# Minibinder design against a Deinococcus PadR family regulator

Target, a PadR family transcriptional regulator from Deinococcus (possibly one domain of it): MNPLKSGTIDLVLLSALRDRPRYGLEILDHINERSGGLFDMKEGSLYPALHRLVKAGWVDSEWQPSQKGGAARKVYHLTDSGLG

Starting binder, 93 residues: MDEDRAFTPRERRLLREIRRLLLRLIRRDFGPAVAALAEKLFRGIEELPTEEAFKHLRIVYLAFGPRVSPEVNRRLRRLIEKLRREIERRKRR

Here is the predicted structure of the unmutated complex.
Amino acid sequence: MNPLKSGTIDLVLLSALRDRPRYGLEILDHINERSGGLFDMKEGSLYPALHRLVKAGWVDSEWQPSQKGGAARKVYHLTDSGLG
Amino acid sequence: MDEDRAFTPRERRLLREIRRLLLRLIRRDFGPAVAALAEKLFRGIEELPTEEAFKHLRIVYLAFGPRVSPEVNRRLRRLIEKLRREIERRKRR
Repeated sequence: MNPLKSGTIDLVLLSALRDRPRYGLEILDHINERSGGLFDMKEGSLYPALHRLVKAGWVDSEWQPSQKGGAARKVYHLTDSGLG
Repeated sequence: MDEDRAFTPRERRLLREIRRLLLRLIRRDFGPAVAALAEKLFRGIEELPTEEAFKHLRIVYLAFGPRVSPEVNRRLRRLIEKLRREIERRKRR
């Protein structure tokens, strides 16, 4: 995979979290809707990218109860370093 | 095929202007660490085959474009379209 594609994914994920915290699949839906399908992101690209951003200290996550009563889900948000 | 060529000097000038505008927005809306990521990305984009580079550029623009004033957004759109036309003009040769 092109390493510049991973950098583009990282930047796009940061933009998707700028306005509010989101669950992983909400991030995916937001990005695909906003790009009109140009940025065809799949789950296989999403979670490794989120992991990179957490490792970089720009994104953090916390477990929250699912609205549908299922298992807790991770909500992702920008850290102070990600917001500046 | 010609779509894999490096950018011409004219195309690089357009790329630099687009980069300058996007980096200004990113620095305004995010911290210096994210701006450094974006700067590294743009340097890498300039070294890609032109079609792939242009795709990455459009993706970044769509991610950040709605956050700019209508005037800056129109300028970015115009620059991106001008770059597209330059790339397409030489592909027909």

The site comprised the target's N-terminal loop (N2 to K5), the helix running through T8, L11 and R18, the stretch from R34 to F39, and a patch around W58. The effects on binding were predicted from computer models of the interface, so neither structures nor outcomes were measured.

Each design made two edits to the current lead, initially the starting binder. Edited residues are the binder's, and the residues they touch are the target's.

## The surface around S15 and R18

The first design combined F30N and G44Y. F30, in binder helix 1, had packed against L14 and R18, while G44, in helix 2, only grazed L4. The pair probably left the binder holding the target less tightly. N30 merely brushed R18 and L83, and Y44 found no lasting partner. A small amide likely could not cover L14 as the ring had.

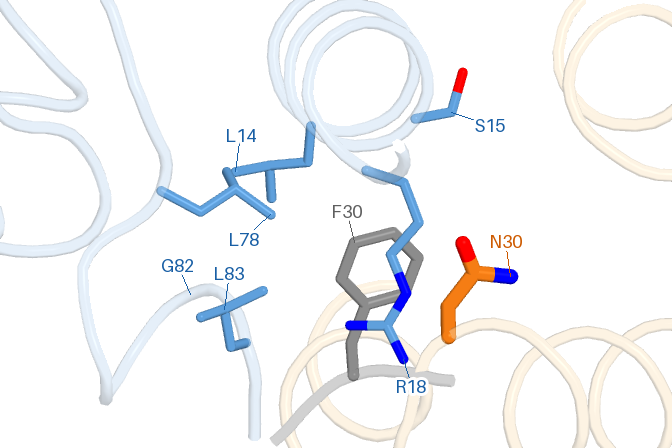
F30N near target L14, R18 and L83, with the old side chain gray, the new one orange and target residues blue. The close-ups each come from a single predicted structure, whose polar contacts are dashed; some don't hold up in repeat predictions, and the text doesn't count them.

F64E and P66R changed helix 3, where F64 had rested on L11 and S15, and P66 on target R34. The predicted effect on binding was essentially nothing, and the current lead stayed. E64 and the binder's A63 backbone hydrogen-bonded to S15, while R66 hardly reached R34. The polar gains may have offset the lost packing.

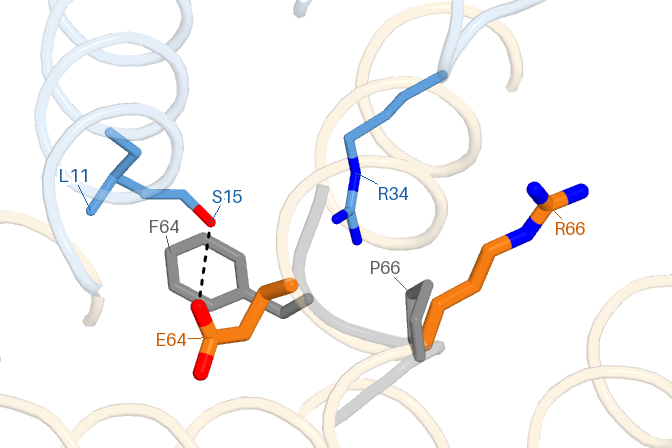
F64E and P66R with target L11, S15 and R34.

F30E replaced the ring on L14 and R18, while E52R altered a helix 3 residue that skimmed N2. Under these edits the modelled interface became weaker. The binder could not be placed reliably, so its contacts are unknown, though the result again suggested that position 30 prefers a hydrophobic group.

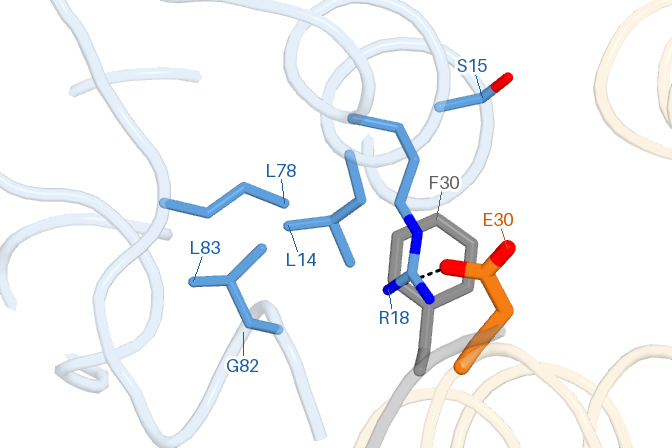
F30E with target L14, R18 and L83.

I59F and R67K both lay in helix 3. I59 had packed against T8, L38 and F39, and R67 against the like-charged R18. Binding probably loosened. F59 kept F39 but traded T8 and L38 for V12, I31 and S35, perhaps being too bulky for the original niche. K67 hydrogen-bonded to S15 but sat near another positive charge, target R34.

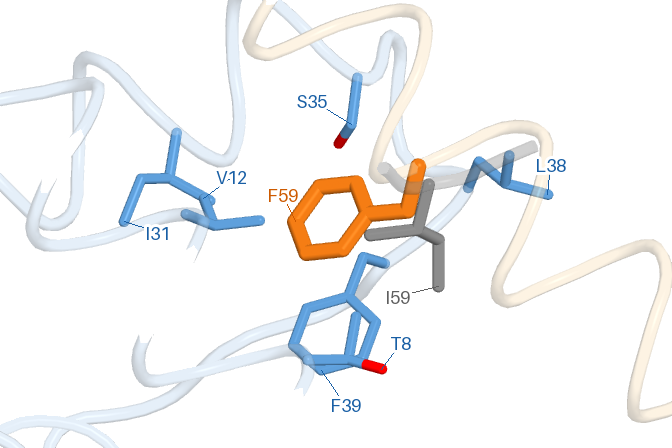
I59F among target T8, V12, I31, S35, L38 and F39.

L62F and A63V enlarged helix 3 residues that touched S35 and V12, respectively. The variant was predicted to reduce binding. Both contacts survived and F62 added target L38, but the binder's V34 left W58 and its R67 no longer packed on R18. The extra bulk may have nudged the binder out of position.

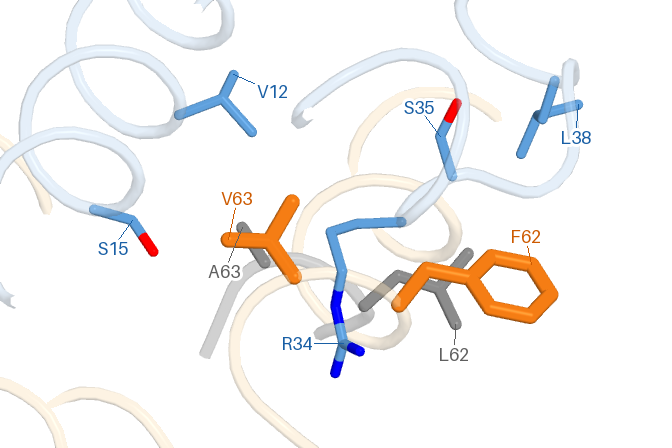
L62F and A63V with target V12, S15, S35 and L38.

G44E changed the glycine grazing L4, and R67F the arginine lying against R18. The computed interface became stronger, and this design became the current lead. F67 packed against S15 and R18, while E44 only brushed K5. Replacing a repelling charge with a ring that can lie along arginine was the likelier cause, although neither edit was tested alone. The binder's F30 also gained a backbone hydrogen bond with target G84.

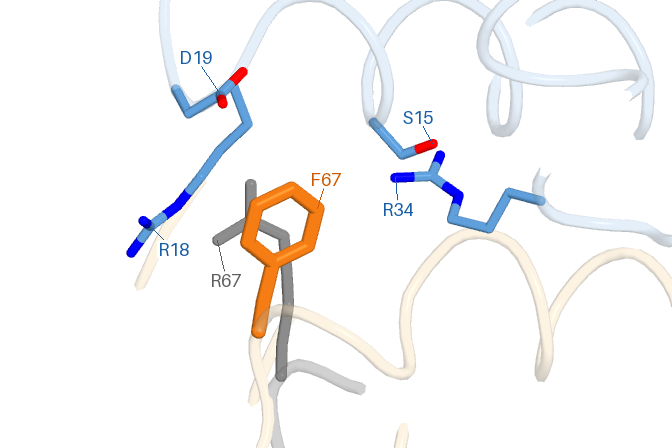
R67F with target S15, R18, D19 and R34.

## The T8–L11 face and its flanks

E44R reversed the charge beside K5, and I59V shortened a side chain now touching L4, T8, L38 and F39. These edits probably loosened the binder's hold. V59 lost L4, R44 only grazed it, and the binder's E52 let go of N2. With both a larger and a smaller replacement faring worse, isoleucine seemed well sized here, though partner edits clouded both comparisons.

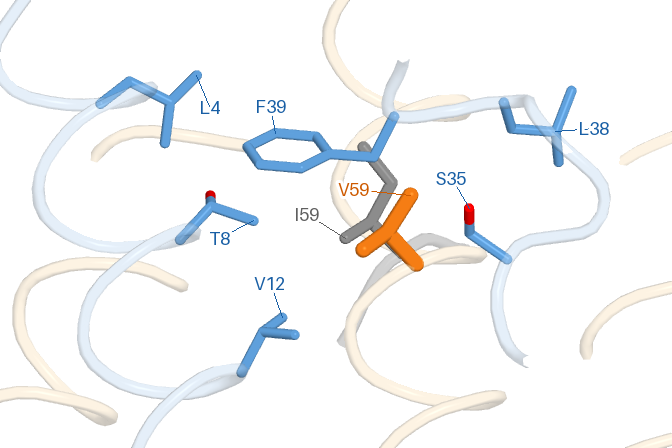
I59V among target L4, T8, L38 and F39.

D29E lengthened a helix 1 residue salt-bridged to R18, and F64M replaced the ring on L11 and S15. The variant was predicted to improve binding, and both edits were carried forward. E29 kept the salt bridge and added a backbone hydrogen bond to R18. M64 touched its neighbours only lightly, but the binder's I26 and V60 now packed against L11, and its L37 against G7. Flexible methionine may have let the helices settle closer.

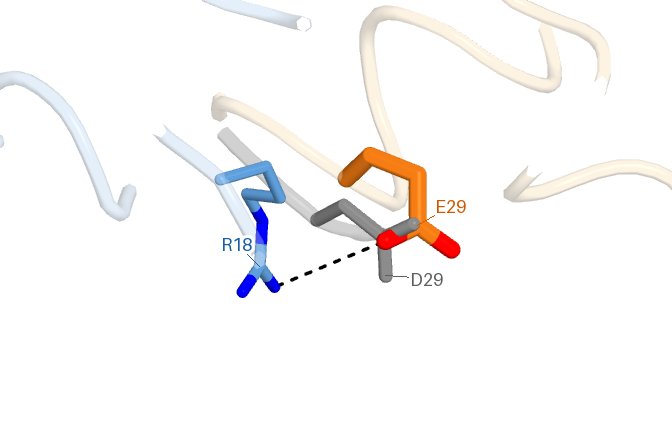
D29E beside target R18.

L37A trimmed a helix 2 residue spanning G7, D10, L11 and W58. H56L replaced a helix 3 histidine that packed against L4, K5 and T8 and hydrogen-bonded to the K5 backbone. The modelled interface became weaker. A37 scarcely reached W58, and L56 kept the packing but could not form the hydrogen bond. Either loss could explain the decline.

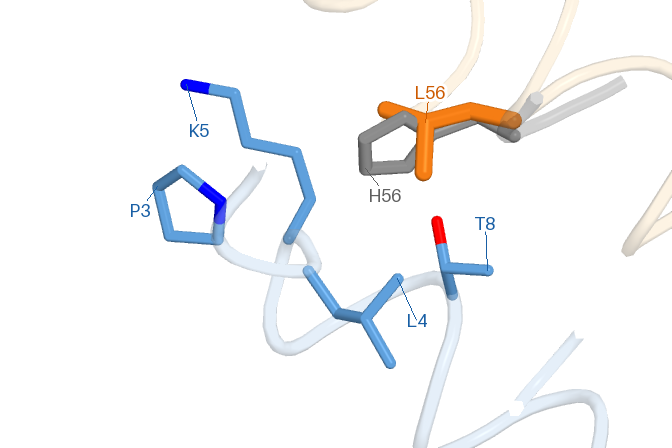
H56L with target P3, L4, K5 and T8.

L41Y and F67W enlarged the helix 2 leucine on K5, G7 and T8 and the ring on S15 and R18. The binder probably held the target far less tightly. Y41 hydrogen-bonded to T8, and W67 to S15, yet the binder's L37 lost G7 and L11, and its H56 lost the bond to K5. Tyrosine may have been too large to sit so near the backbone at G7.

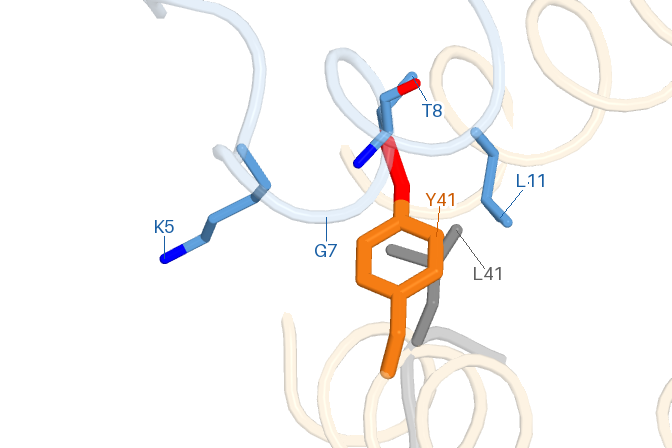
L41Y against target K5, G7, T8 and L11.

## The N-terminal loop and the W58 patch

K55Q changed a helix 3 lysine resting on target L38, and H56F the histidine bonded to K5. The predicted result was a large reduction in binding. Q55 made no stable contact. F56 still packed against L4, K5 and T8 but lacked the hydrogen bond, and the binder's L37 slipped off G7 and L11. Packing alone apparently could not replace histidine.

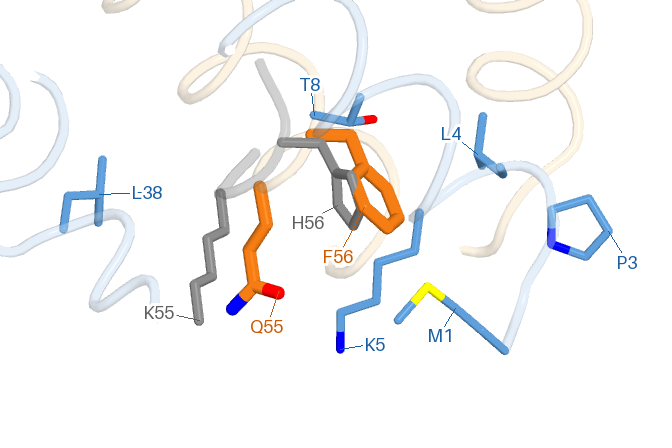
H56F and K55Q with target L4, K5, T8 and L38.

L41R placed a charge where leucine had met K5, G7 and T8, while E52Q neutralized a glutamate hydrogen-bonded to N2. The computed interface became much weaker. R41 retained only G7, and Q52 lost its hold on N2. A long cation was plausibly a poor fit for this close-packed spot beside K5.

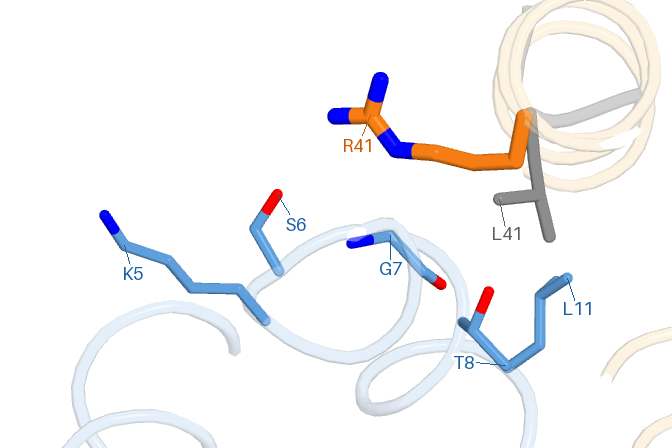
L41R against target K5, G7, T8 and L11.

E52N shortened the residue bonded to N2, and R58Y replaced a helix 3 arginine on target L38. Binding probably stayed about as tight, and neither edit was kept. N52 only skimmed N2, while Y58 preserved the L38 contact. The N2 bond thus looked dispensable, pointing to L41R as the main problem in the previous design.

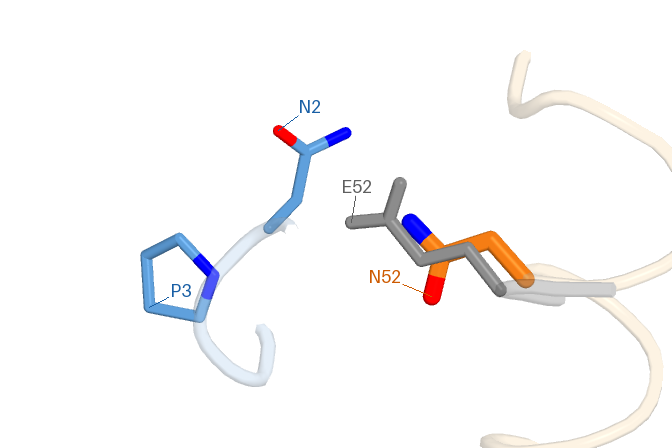
E52N beside target N2 and P3.

I26L changed a helix 1 residue on L11, and V34K a helix 2 residue on L14 and W58. The variant was predicted to reduce binding sharply. L26 lost L11, as did the binder's A38. K34 kept both partners, added G82 and hydrogen-bonded to the S81 backbone. That bond may not have repaid the cost of bringing a charge into a hydrophobic patch while uncovering L11.

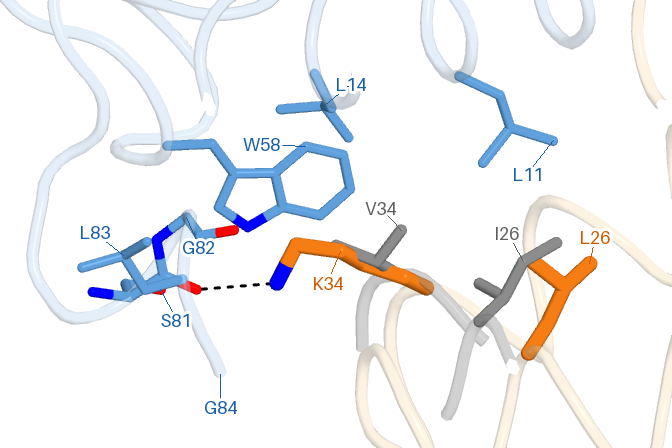
V34K and I26L with target L11, L14, W58, S81 and G82.

A38P and E44P introduced prolines into helix 2, where A38 had touched L11 and E44 had brushed K5. The modelled interface became much weaker, with no trustworthy placement of the binder. Proline lacks the backbone NH that helical hydrogen bonding needs, so the helix may have been distorted.

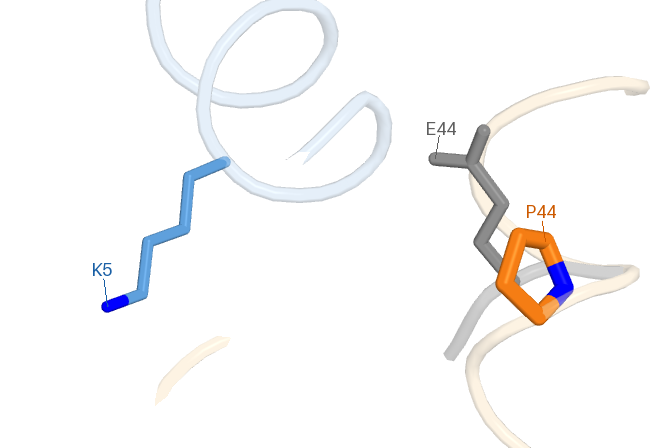
E44P near target K5.

E52T and H56W replaced the residues hydrogen-bonded to N2 and the K5 backbone. They probably left the binder far less tightly bound. T52 had no steady partner. W56 extended its packing to F39 but lost the K5 bond, and the binder's L37 again left G7 and L11. Every H56 replacement had lost that bond and fared worse, suggesting that it anchored the target's loop.

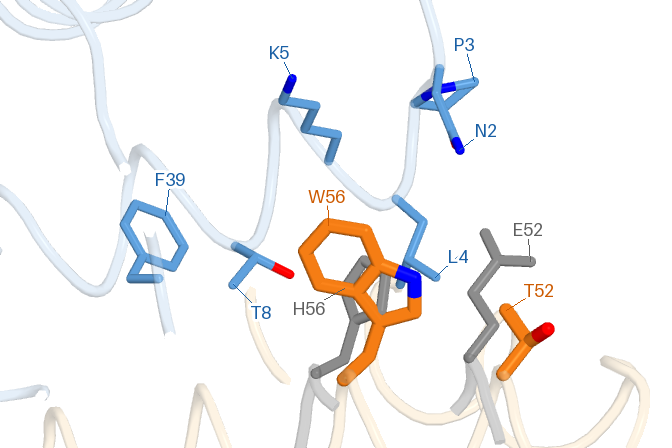
H56W and E52T with target N2, L4, K5, T8 and F39.

## D10 and the R34–L38 stretch

L37R changed the leucine over G7, D10, L11 and W58, and K55Y the lysine on target L38. The variant was predicted to improve binding and became the current lead. R37 formed a salt bridge with D10 while still packing against W58, as suits a long chain with a charged tip. Y55 packed against L4 and L38 and hydrogen-bonded to the L38 backbone. Either edit, or both, could have supplied the gain.

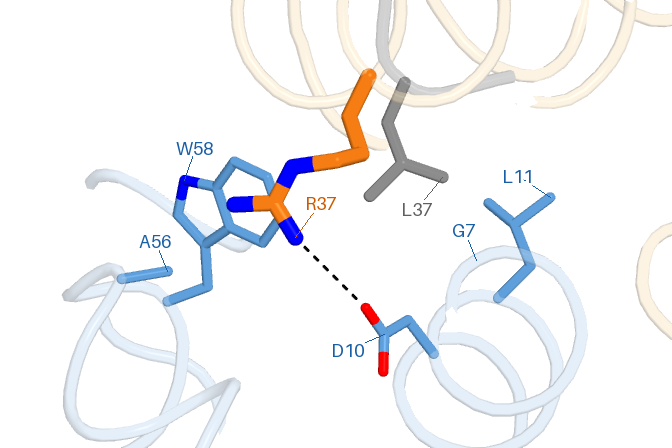
L37R with target G7, D10, L11 and W58.

L62K changed a residue that packed against target R34 and S35 and made a backbone hydrogen bond to R34. R90K lay in helix 4, without steady target contact. The computed interface became neither stronger nor weaker, so the current lead stood. K62 kept the hydrogen bond and S35, losing only the R34 packing, and K90 remained uninvolved. Position 62 seemed to tolerate a flexible, charged side chain.

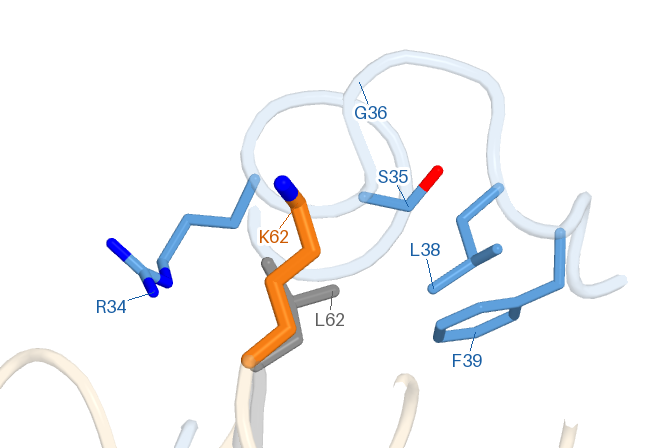
L62K with target R34, S35 and L38.

## The whole interface

The best design carried D29E, L37R, G44E, K55Y, F64M and R67F. It was predicted to bind far better than the starting binder, with a confidently modelled interface.

Final sequence: MDEDRAFTPRERRLLREIRRLLLRLIRREFGPAVAARAEKLFREIEELPTEEAFYHLRIVYLAMGPFVSPEVNRRLRRLIEKLRREIERRKRR

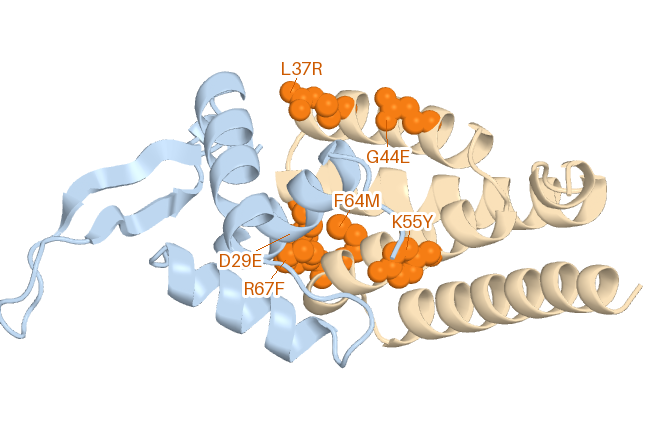
The final complex, with the target pale blue, the binder pale orange and side chains that differ from the start as orange spheres.

Because edits came in pairs, single-position preferences remain inferences. The predictions favored a closely fitted hydrophobic centre: binder I26 on target L11, F30 and V34 on L14, L41 against G7 and T8, and I59 among L4, T8, L38 and F39. Around it, they favored matched partners: E29 and an aromatic F67 at target R18, R37 at D10 and W58, and H56 and Y55 bonding to the target backbone at K5 and L38. Binder positions 52, 58, 62, 64 and 66 appeared more forgiving.

The predictions disfavored polar or charged residues at binder positions 30, 34 and 41, resizing I59, replacing H56 with a hydrophobe, a positive charge at 67, and prolines in helix 2. Extra bulk or a new hydrogen bond did not appear to help when it displaced the packing around it.